Antibody Fv designs against a Sel1 repeat protein from Alcanivorax profundi

A phenylalanine on a helix, lying between a tyrosine and an aspartate, marks the binding site on this Sel1 repeat family protein from Alcanivorax profundi. All structures and binding effects described here are inferred by computation, and none is observed experimentally.

Target: MAGAADYKKHFIVANKVAKAEGEPWIDEYRTNTKDFERGKDPSAAIAEFNYLAFDGSVASSIRLCAIYAYGVESEVNPIAGLFWCGKAYEAGYKAAESIRRELFLKHWPEYEG

Starting Fv: VH: QVQLQESGPGLVAPSQSLSITCTVSGFSLTKSSVNWVRQPPGKGLEWLGMIYVAGFIAYNSALKSRLSISKDNSKSQVFLKMNSLHTDDTARYYCARLKRFRMDYWGQGTTLTVSS VL: DIVLTQSPASLSASVGETVTITCRASGNAKKRLAWYQQKQGKSPQLLVYYANYLADGVPSRFSGSGSGTQYSLKINSLQPEDFGSYYCQHQGLLPSTFGGGTKLEIK

Predicted structure:
Amino acid sequence: MAGAADYKKHFIVANKVAKAEGEPWIDEYRTNTKDFERGKDPSAAIAEFNYLAFDGSVASSIRLCAIYAYGVESEVNPIAGLFWCGKAYEAGYKAAESIRRELFLKHWPEYEG
Amino acid sequence: QVQLQESGPGLVAPSQSLSITCTVSGFSLTKSSVNWVRQPPGKGLEWLGMIYVAGFIAYNSALKSRLSISKDNSKSQVFLKMNSLHTDDTARYYCARLKRFRMDYWGQGTTLTVSS
Amino acid sequence: DIVLTQSPASLSASVGETVTITCRASGNAKKRLAWYQQKQGKSPQLLVYYANYLADGVPSRFSGSGSGTQYSLKINSLQPEDFGSYYCQHQGLLPSTFGGGTKLEIK
């Protein structure tokens, strides 16, 4: 599987987008990132990313796209991954299209052309 | 110009249902969340629920069994339904935009009276 | 659910005084706390969001502070237009809640 190392480039983009989104979302985003990377309960940090993404944070949707598609500190969740990668793509993160397509084909291989 | 406007029935009998529409302009429901808040006469503000940008919904836990919130992004409308009305549901009902922790734009509110 | 205890419930003050209204949360509110002013017969108006950010157009005599479970709104040099009701609000993931309100009256 080539996916585990690849997710970090998406987190780098998410960080740049979060900086551009600015305050006050950036304060929550940085706290969530710290808790995700250093906390004993990453599922709580993922819930907080969902909160910001529900409110429209593109940075948080990029994080969730990668988290659910690659299973970072979480099981792979194809349905949530397709959803958040779709939201990230709609918001301008075009790399999410390839993540979404790979995730779809991996879990529904009968559509492989 | 960001605007929200509530429209509802005004007067409803007990045990019936409430349906209020929040029509928004100057922003997209795909980029901002909408909250519902009510205020009984002479009393404080009570949060009822919200619908997030992504379409997920949160409700006041004490009222959850009676509430339903939905939206139509293409019509720029958010809907509040409340079943099994009591006279205690008499209040002014507001919708308000939430974006980036700012609940900065409110409608003028619409008054609901629940009376026989 | 986070419960907000707002105090005092009512407050009398004179023009020119400085007042502080407090909002205590039953759990960590994570600075997701807003303050509103409501004049009689009007919709609420946002004053402060995310604990200490001043909303657009709000005079600098208003300031918010706090973290964790303790939050406050300070109004320096009260003006005649500052009298009315004030509410804090926690903007949580699932439920949001309002404090009980503070009525600020002219002495």

Numbering is sequential along each chain. In the starting model, CDR-H2 covers target Phe54, CDR-H3 reaches target Pro24 and Trp25, and the light chain meets target Glu28, Glu48 and Tyr51. This design is the first lead.

The first candidate makes two heavy-chain replacements in CDR-H3, p.Lys99Leu and p.Arg100Lys. Lys99 grazes target Asp55, while Arg100 rests on target Trp25 and hydrogen bonds to Asp55 and the backbone of Glu21 and Glu23. The candidate ranks about level, so the lead stays. Leu99 finds no lasting contact, but Lys100 holds target Glu21 and Trp25, which may be enough.

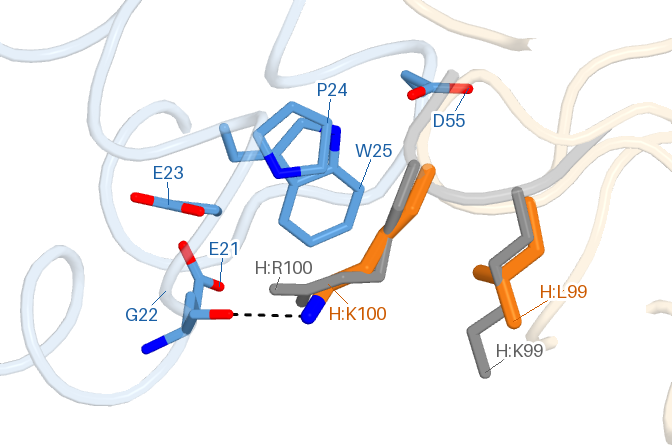
Heavy-chain p.Lys99Leu and p.Arg100Lys near target Glu21, Trp25 and Asp55, with old side chains gray, new ones orange and target residues blue. These views use one predicted model apiece and draw its polar contacts as dashes; the text goes by what most predictions agree on, which may be fewer bonds.

Heavy-chain p.Arg100Lys returns with light-chain p.Leu93Met and p.Leu94Tyr in CDR-L3. Arg100 has the same partners, Leu93 lies against target Tyr51 and Phe54, and Leu94 has no regular contact. This combination outperforms in silico and becomes the current lead. Lys100 again holds target Glu21 and Trp25, Met93 keeps both aromatic partners, and Tyr94 stays clear. Flexible methionine may fit the rings better, but the credit cannot be divided.

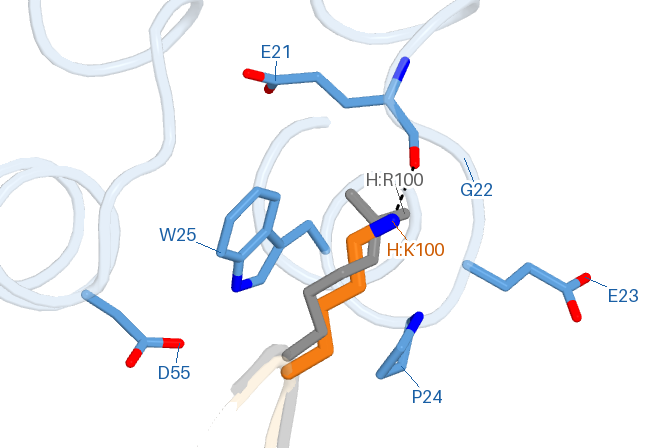
Heavy-chain p.Arg100Lys beside target Glu21, Glu23, Trp25 and Asp55.

Next come heavy-chain p.Ala54Gly in CDR-H2 and light-chain p.Tyr53His in CDR-L2. The alanine touches target Phe54, and the tyrosine hydrogen bonds to target Glu23. Predicted binding is essentially unchanged, and neither replacement is kept. Both new residues only skim the target, suggesting that the old contacts contribute little here.

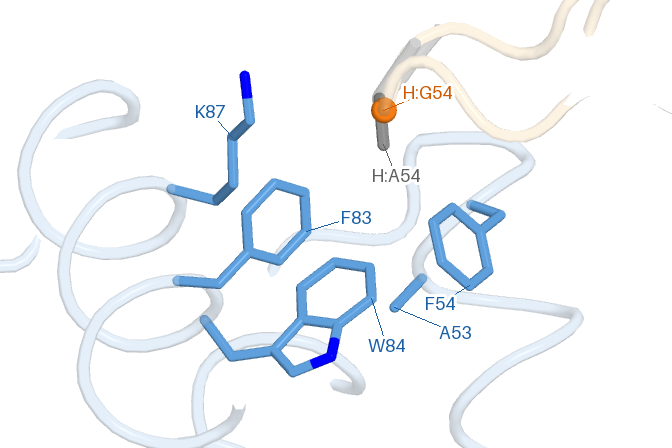
Heavy-chain p.Ala54Gly near target Phe54, Phe83 and Lys87.

Heavy-chain p.Tyr52Asn and light-chain p.Tyr50Gly remove an aromatic ring from each chain. Tyr52 leans on target Phe54, while Tyr50 covers target Pro24 and hydrogen bonds to Glu28. The pair is predicted to weaken binding greatly and is dropped. Asn52 still reaches target Phe54, but Gly50 loses contact, and light-chain Tyr53 gives up its bond to target Glu23. Lost ring packing on either chain could be responsible.

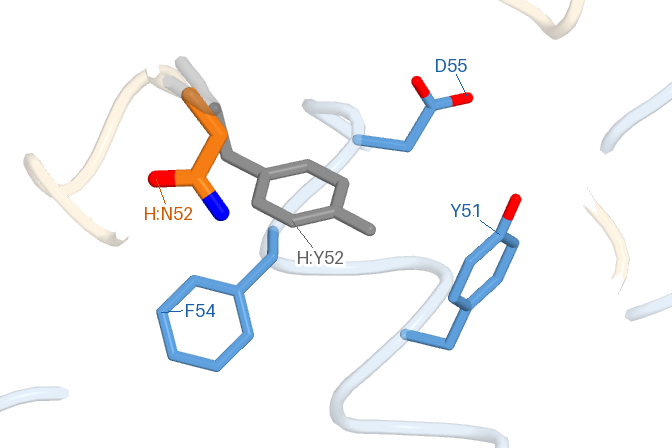
Heavy-chain p.Tyr52Asn beside target Tyr51, Phe54 and Asp55.

Another candidate combines light-chain p.Arg32Asp and p.Tyr50Leu. Arg32, in CDR-L1, forms salt bridges with target Glu28 and Glu48 and lies against Tyr51; Tyr50 contacts target Pro24 and Glu28. It ranks far worse than the current lead and is discarded. No reliable pose emerges. An aspartate facing glutamates probably repels them, though leucine also lacks tyrosine's ring and hydroxyl.

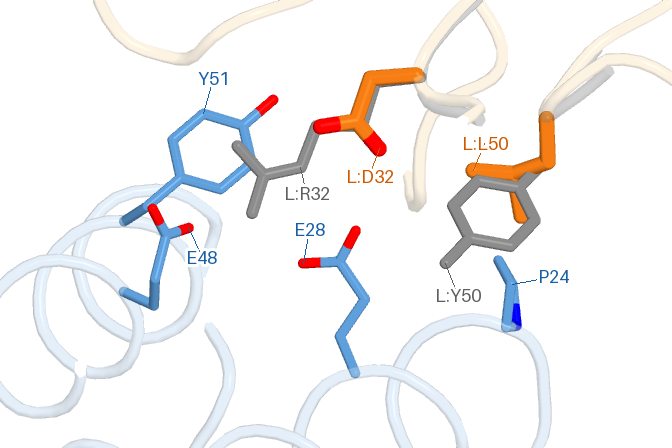
Light-chain p.Arg32Asp and p.Tyr50Leu, overlaid on the lead's pose, with target Pro24, Glu28, Glu48 and Tyr51.

Heavy-chain p.Leu98Asn changes a CDR-H3 leucine that just brushes target Asp55. It is predicted to boost binding greatly, giving a new lead. Asn98 hydrogen bonds to that aspartate, heavy-chain Ser33 now does too, and heavy-chain Tyr52 settles against it. Although light-chain Tyr53 loses its bond to target Glu23, the likely gain comes from giving a carboxylate polar partners in place of a hydrocarbon.

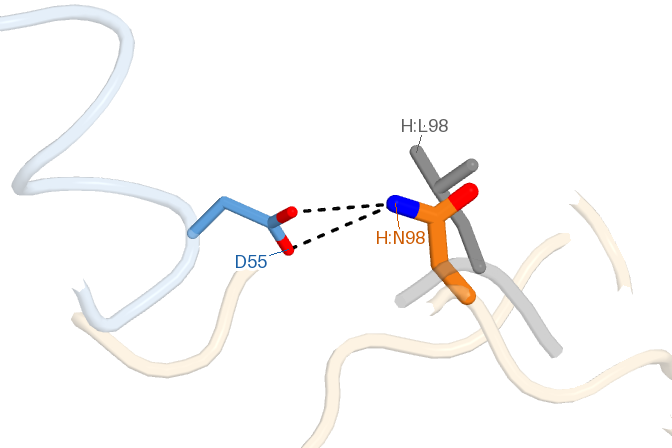
Heavy-chain p.Leu98Asn beside target Asp55.

Heavy-chain p.Tyr52Leu and p.Lys100Arg are then joined by light-chain p.Tyr94Val. Tyr52 spans target Tyr51, Phe54 and Asp55. Lys100 bonds to the target Glu21 backbone and rests on Pro24 and Trp25, while Tyr94 grazes target Phe54. The result is expected to be a much weaker binder, and the lead stands. Arg100 keeps the lysine's contacts, but Leu52 misses target Tyr51 and Val94 loses touch. The missing ring at 52 is plausible as a cause, though not isolated.

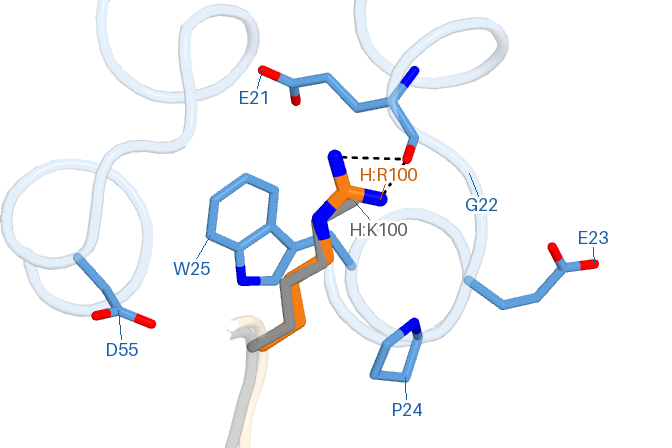
Heavy-chain p.Lys100Arg near target Glu21, Pro24 and Trp25.

In CDR-L3, light-chain p.Gly92Asp accompanies p.Pro95Gln. The Gly92 backbone hydrogen bonds to target Tyr51, whereas Pro95 has no consistent partner. The candidate ranks better and takes over as the current lead. Asp92 only grazes target Tyr51 and Gln95 stays clear. Light-chain Met93 trades target Glu48 for Phe54, and light-chain Gln91 loses a backbone bond to target Tyr51. The loop may sit differently, but these contacts do not clearly explain the gain.

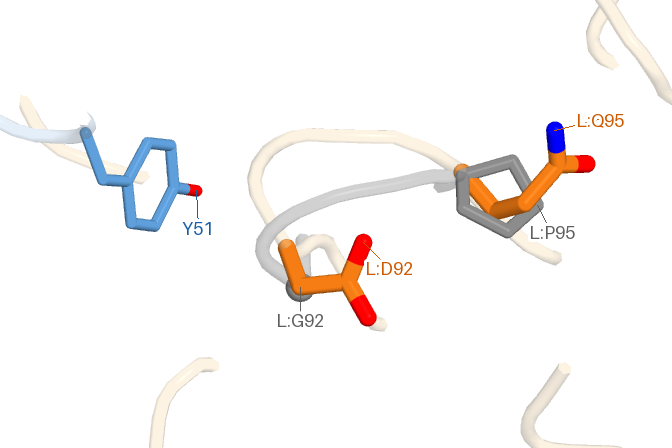
Light-chain p.Gly92Asp and p.Pro95Gln near target Tyr51.

The next candidate carries heavy-chain p.Ala54Asn and p.Lys100Arg with light-chain p.Asp92Ser. Ala54 pairs backbone to backbone with target Phe54 and touches Trp84, Lys100 holds target Glu21, Pro24 and Trp25, and Asp92 skims target Tyr51. It underperforms badly in silico and is set aside. The model cannot place it confidently. Since glycine is tolerated at heavy-chain 54, the larger asparagine may crowd that spot, but either other replacement could contribute.

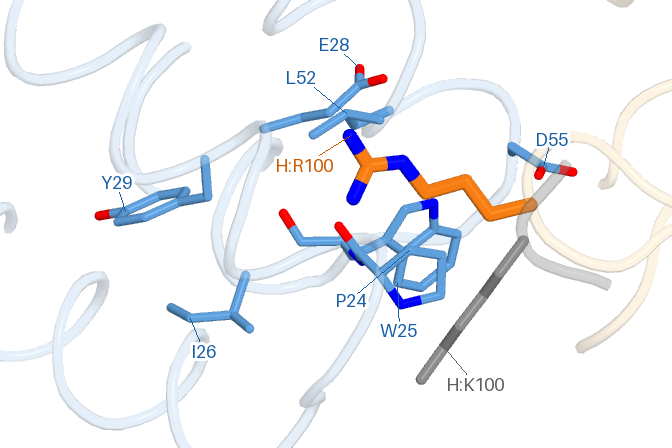
Heavy-chain p.Lys100Arg, overlaid on the lead's pose, near target Pro24, Trp25, Glu28 and Asp55.

Heavy-chain p.Lys100Ser, p.Phe101His and p.Arg102Lys rewrite a stretch of CDR-H3. Beside Lys100 on target Glu21, Pro24 and Trp25, Phe101 nestles among target Pro24, Trp25, Glu28, Tyr51 and Leu52; Arg102 brushes Pro24. Together they are predicted to diminish binding sharply, and none is retained. Ser100 bonds through its backbone to target Asp55, Lys102 still brushes Pro24, and His101 leaves Pro24, Trp25 and Leu52 to bond with Glu48 and Tyr51. Light-chain Lys30 loses its salt bridge. The new polar contacts apparently cannot repay the lost hydrophobic packing.

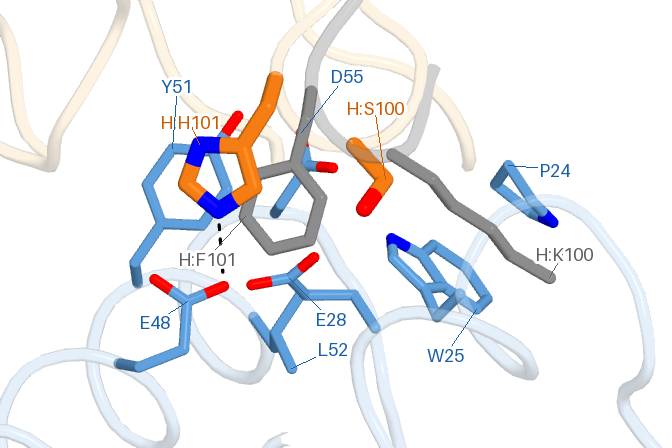
Heavy-chain p.Lys100Ser and p.Phe101His, with the lead overlaid on the candidate's pose, among target Trp25, Glu48, Tyr51 and Asp55.

Heavy-chain p.Val53Leu and p.Phe56Val come with the light-chain framework replacement p.Tyr49Glu. Val53 shares a backbone hydrogen bond with target Phe54 and touches Asp55 and Gly56. Phe56 lies on target Phe54, and Tyr49 on target Pro24. The candidate ranks far worse, leaving the lead in place. Without a dependable pose, the cause is uncertain: aromatic packing is removed, and a negative charge is added near an acidic surface.

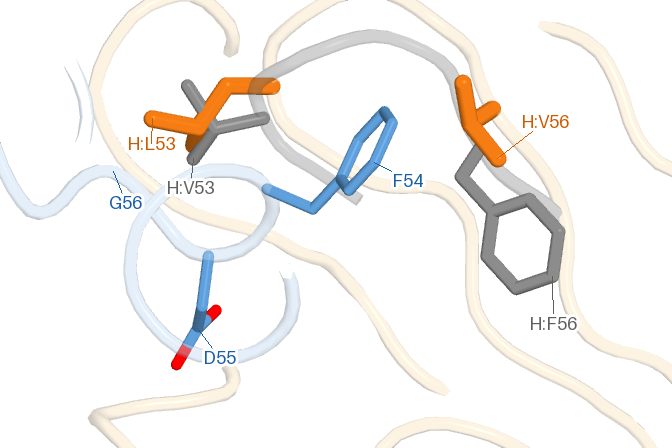
Heavy-chain p.Val53Leu and p.Phe56Val, overlaid on the lead's pose, beside target Phe54, Asp55 and Gly56.

Heavy-chain p.Val53Thr is paired with light-chain p.Asp92Phe. Val53 sits along target Phe54, Asp55 and Gly56, while Asp92 grazes target Tyr51. A much weaker binder is expected, so neither is adopted. Thr53 bonds to the target Phe54 backbone but loses valine's packing, and Phe92 adds no real contact. Heavy-chain Ser33 and Ala54 also lose their bonds to target Asp55 and Phe54, respectively. CDR-H2 may depend on valine's particular nonpolar shape, although Phe92 could share the blame.

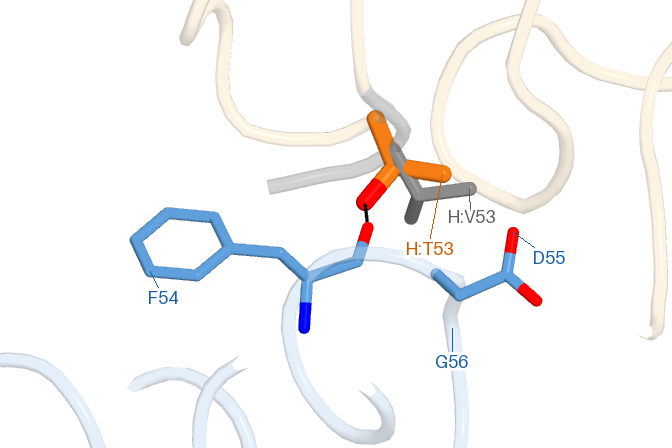
Heavy-chain p.Val53Thr beside target Phe54, Asp55 and Gly56.

Heavy-chain p.Lys100Arg now appears alone, replacing the lysine on target Glu21, Pro24 and Trp25. It is predicted to weaken binding substantially, and lysine stays. The pose shifts: Arg100 forms a salt bridge with target Glu48, while heavy-chain Phe101 loses target Pro24, Trp25 and Leu52. Arginine seems to displace its neighbor here, but it does not in the starting design, so the effect probably depends on context. It may also contribute to the earlier losses that include this replacement.

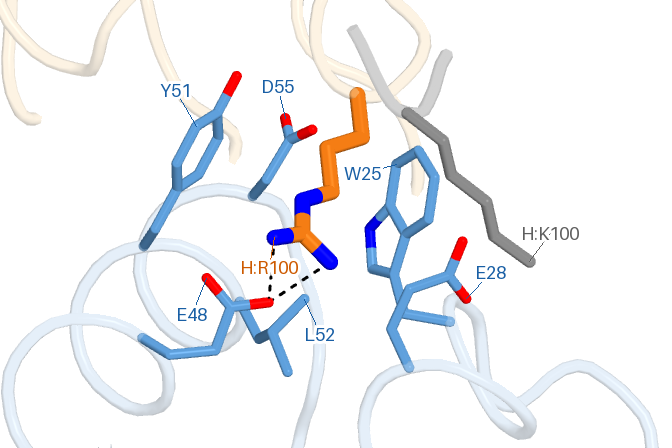
Heavy-chain p.Lys100Arg, with the lead overlaid on the candidate's pose, near target Trp25, Glu28, Glu48 and Tyr51.

Heavy-chain p.Lys100Ile is tried with light-chain p.Met93His. The lysine bonds to the target Glu21 backbone and lies on Pro24 and Trp25, and the methionine covers target Tyr51 and Phe54. This pair underperforms by a wide margin in silico and is not carried forward. Its placement is unresolved. Isoleucine cannot donate a side-chain hydrogen bond, and polar histidine may suit the aromatic patch less well.

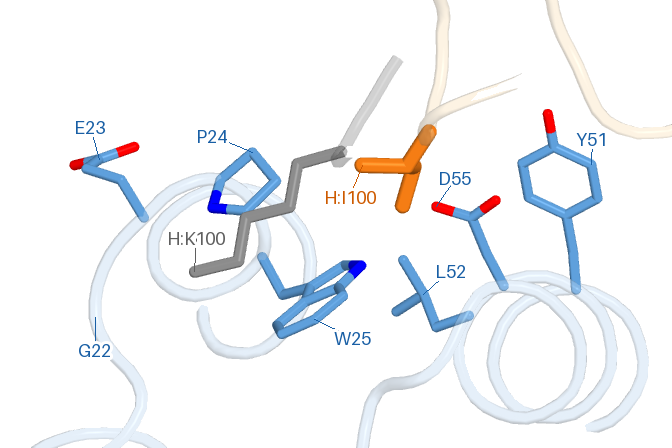
Heavy-chain p.Lys100Ile near target Pro24, Trp25 and Asp55.

Light-chain p.Lys30Arg alters a CDR-L1 lysine that forms a salt bridge with target Glu48. The ranking hardly moves, and the current lead remains. Arg30 keeps the bridge and adds packing on the same glutamate, suggesting that either positive side chain serves.

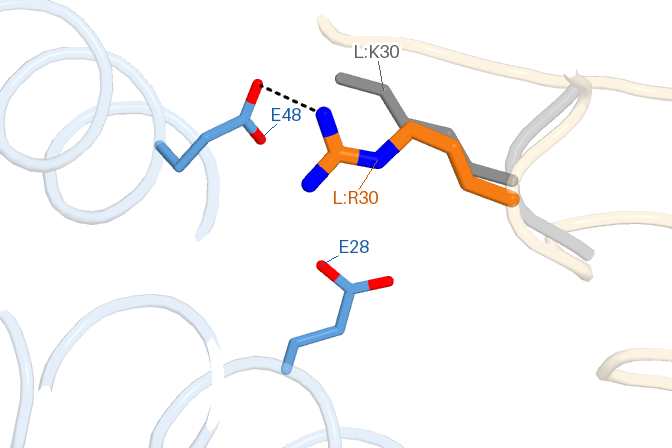
Light-chain p.Lys30Arg near target Glu28 and Glu48.

The best design overall carries heavy-chain p.Leu98Asn and p.Arg100Lys with light-chain p.Gly92Asp, p.Leu93Met, p.Leu94Tyr and p.Pro95Gln. It ranks far better than the start, and its interface is predicted with confidence.

Final Fv: VH: QVQLQESGPGLVAPSQSLSITCTVSGFSLTKSSVNWVRQPPGKGLEWLGMIYVAGFIAYNSALKSRLSISKDNSKSQVFLKMNSLHTDDTARYYCARNKKFRMDYWGQGTTLTVSS VL: DIVLTQSPASLSASVGETVTITCRASGNAKKRLAWYQQKQGKSPQLLVYYANYLADGVPSRFSGSGSGTQYSLKINSLQPEDFGSYYCQHQDMYQSTFGGGTKLEIK

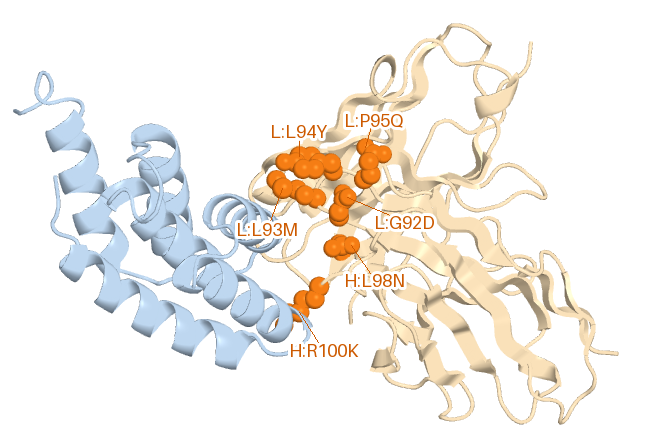
The final complex, with the target pale blue, the binder pale orange and side chains that differ from the start as orange spheres.

The predictions favor polar partners for target Asp55, most clearly heavy-chain Asn98, supported by Ser33. They favor heavy-chain Phe101 among target Pro24, Trp25, Tyr51 and Leu52, with lysine beside it at 100 in this background. Around target Phe54, the preferred set is heavy-chain Tyr52, Val53, a small residue at 54 and Phe56, together with nonpolar light-chain 93. Target Glu28 and Glu48 are best met by positive side chains at light-chain 30 and 32, and target Pro24 by light-chain Tyr49 and Tyr50.

The models argue against stripping these aromatic rings, putting acids at light-chain 32 or 49, or trading Phe101's packing for polar contacts. Most of those cautions rest on combined replacements; the preferences for heavy-chain Asn98 and Lys100 are the ones established by single changes.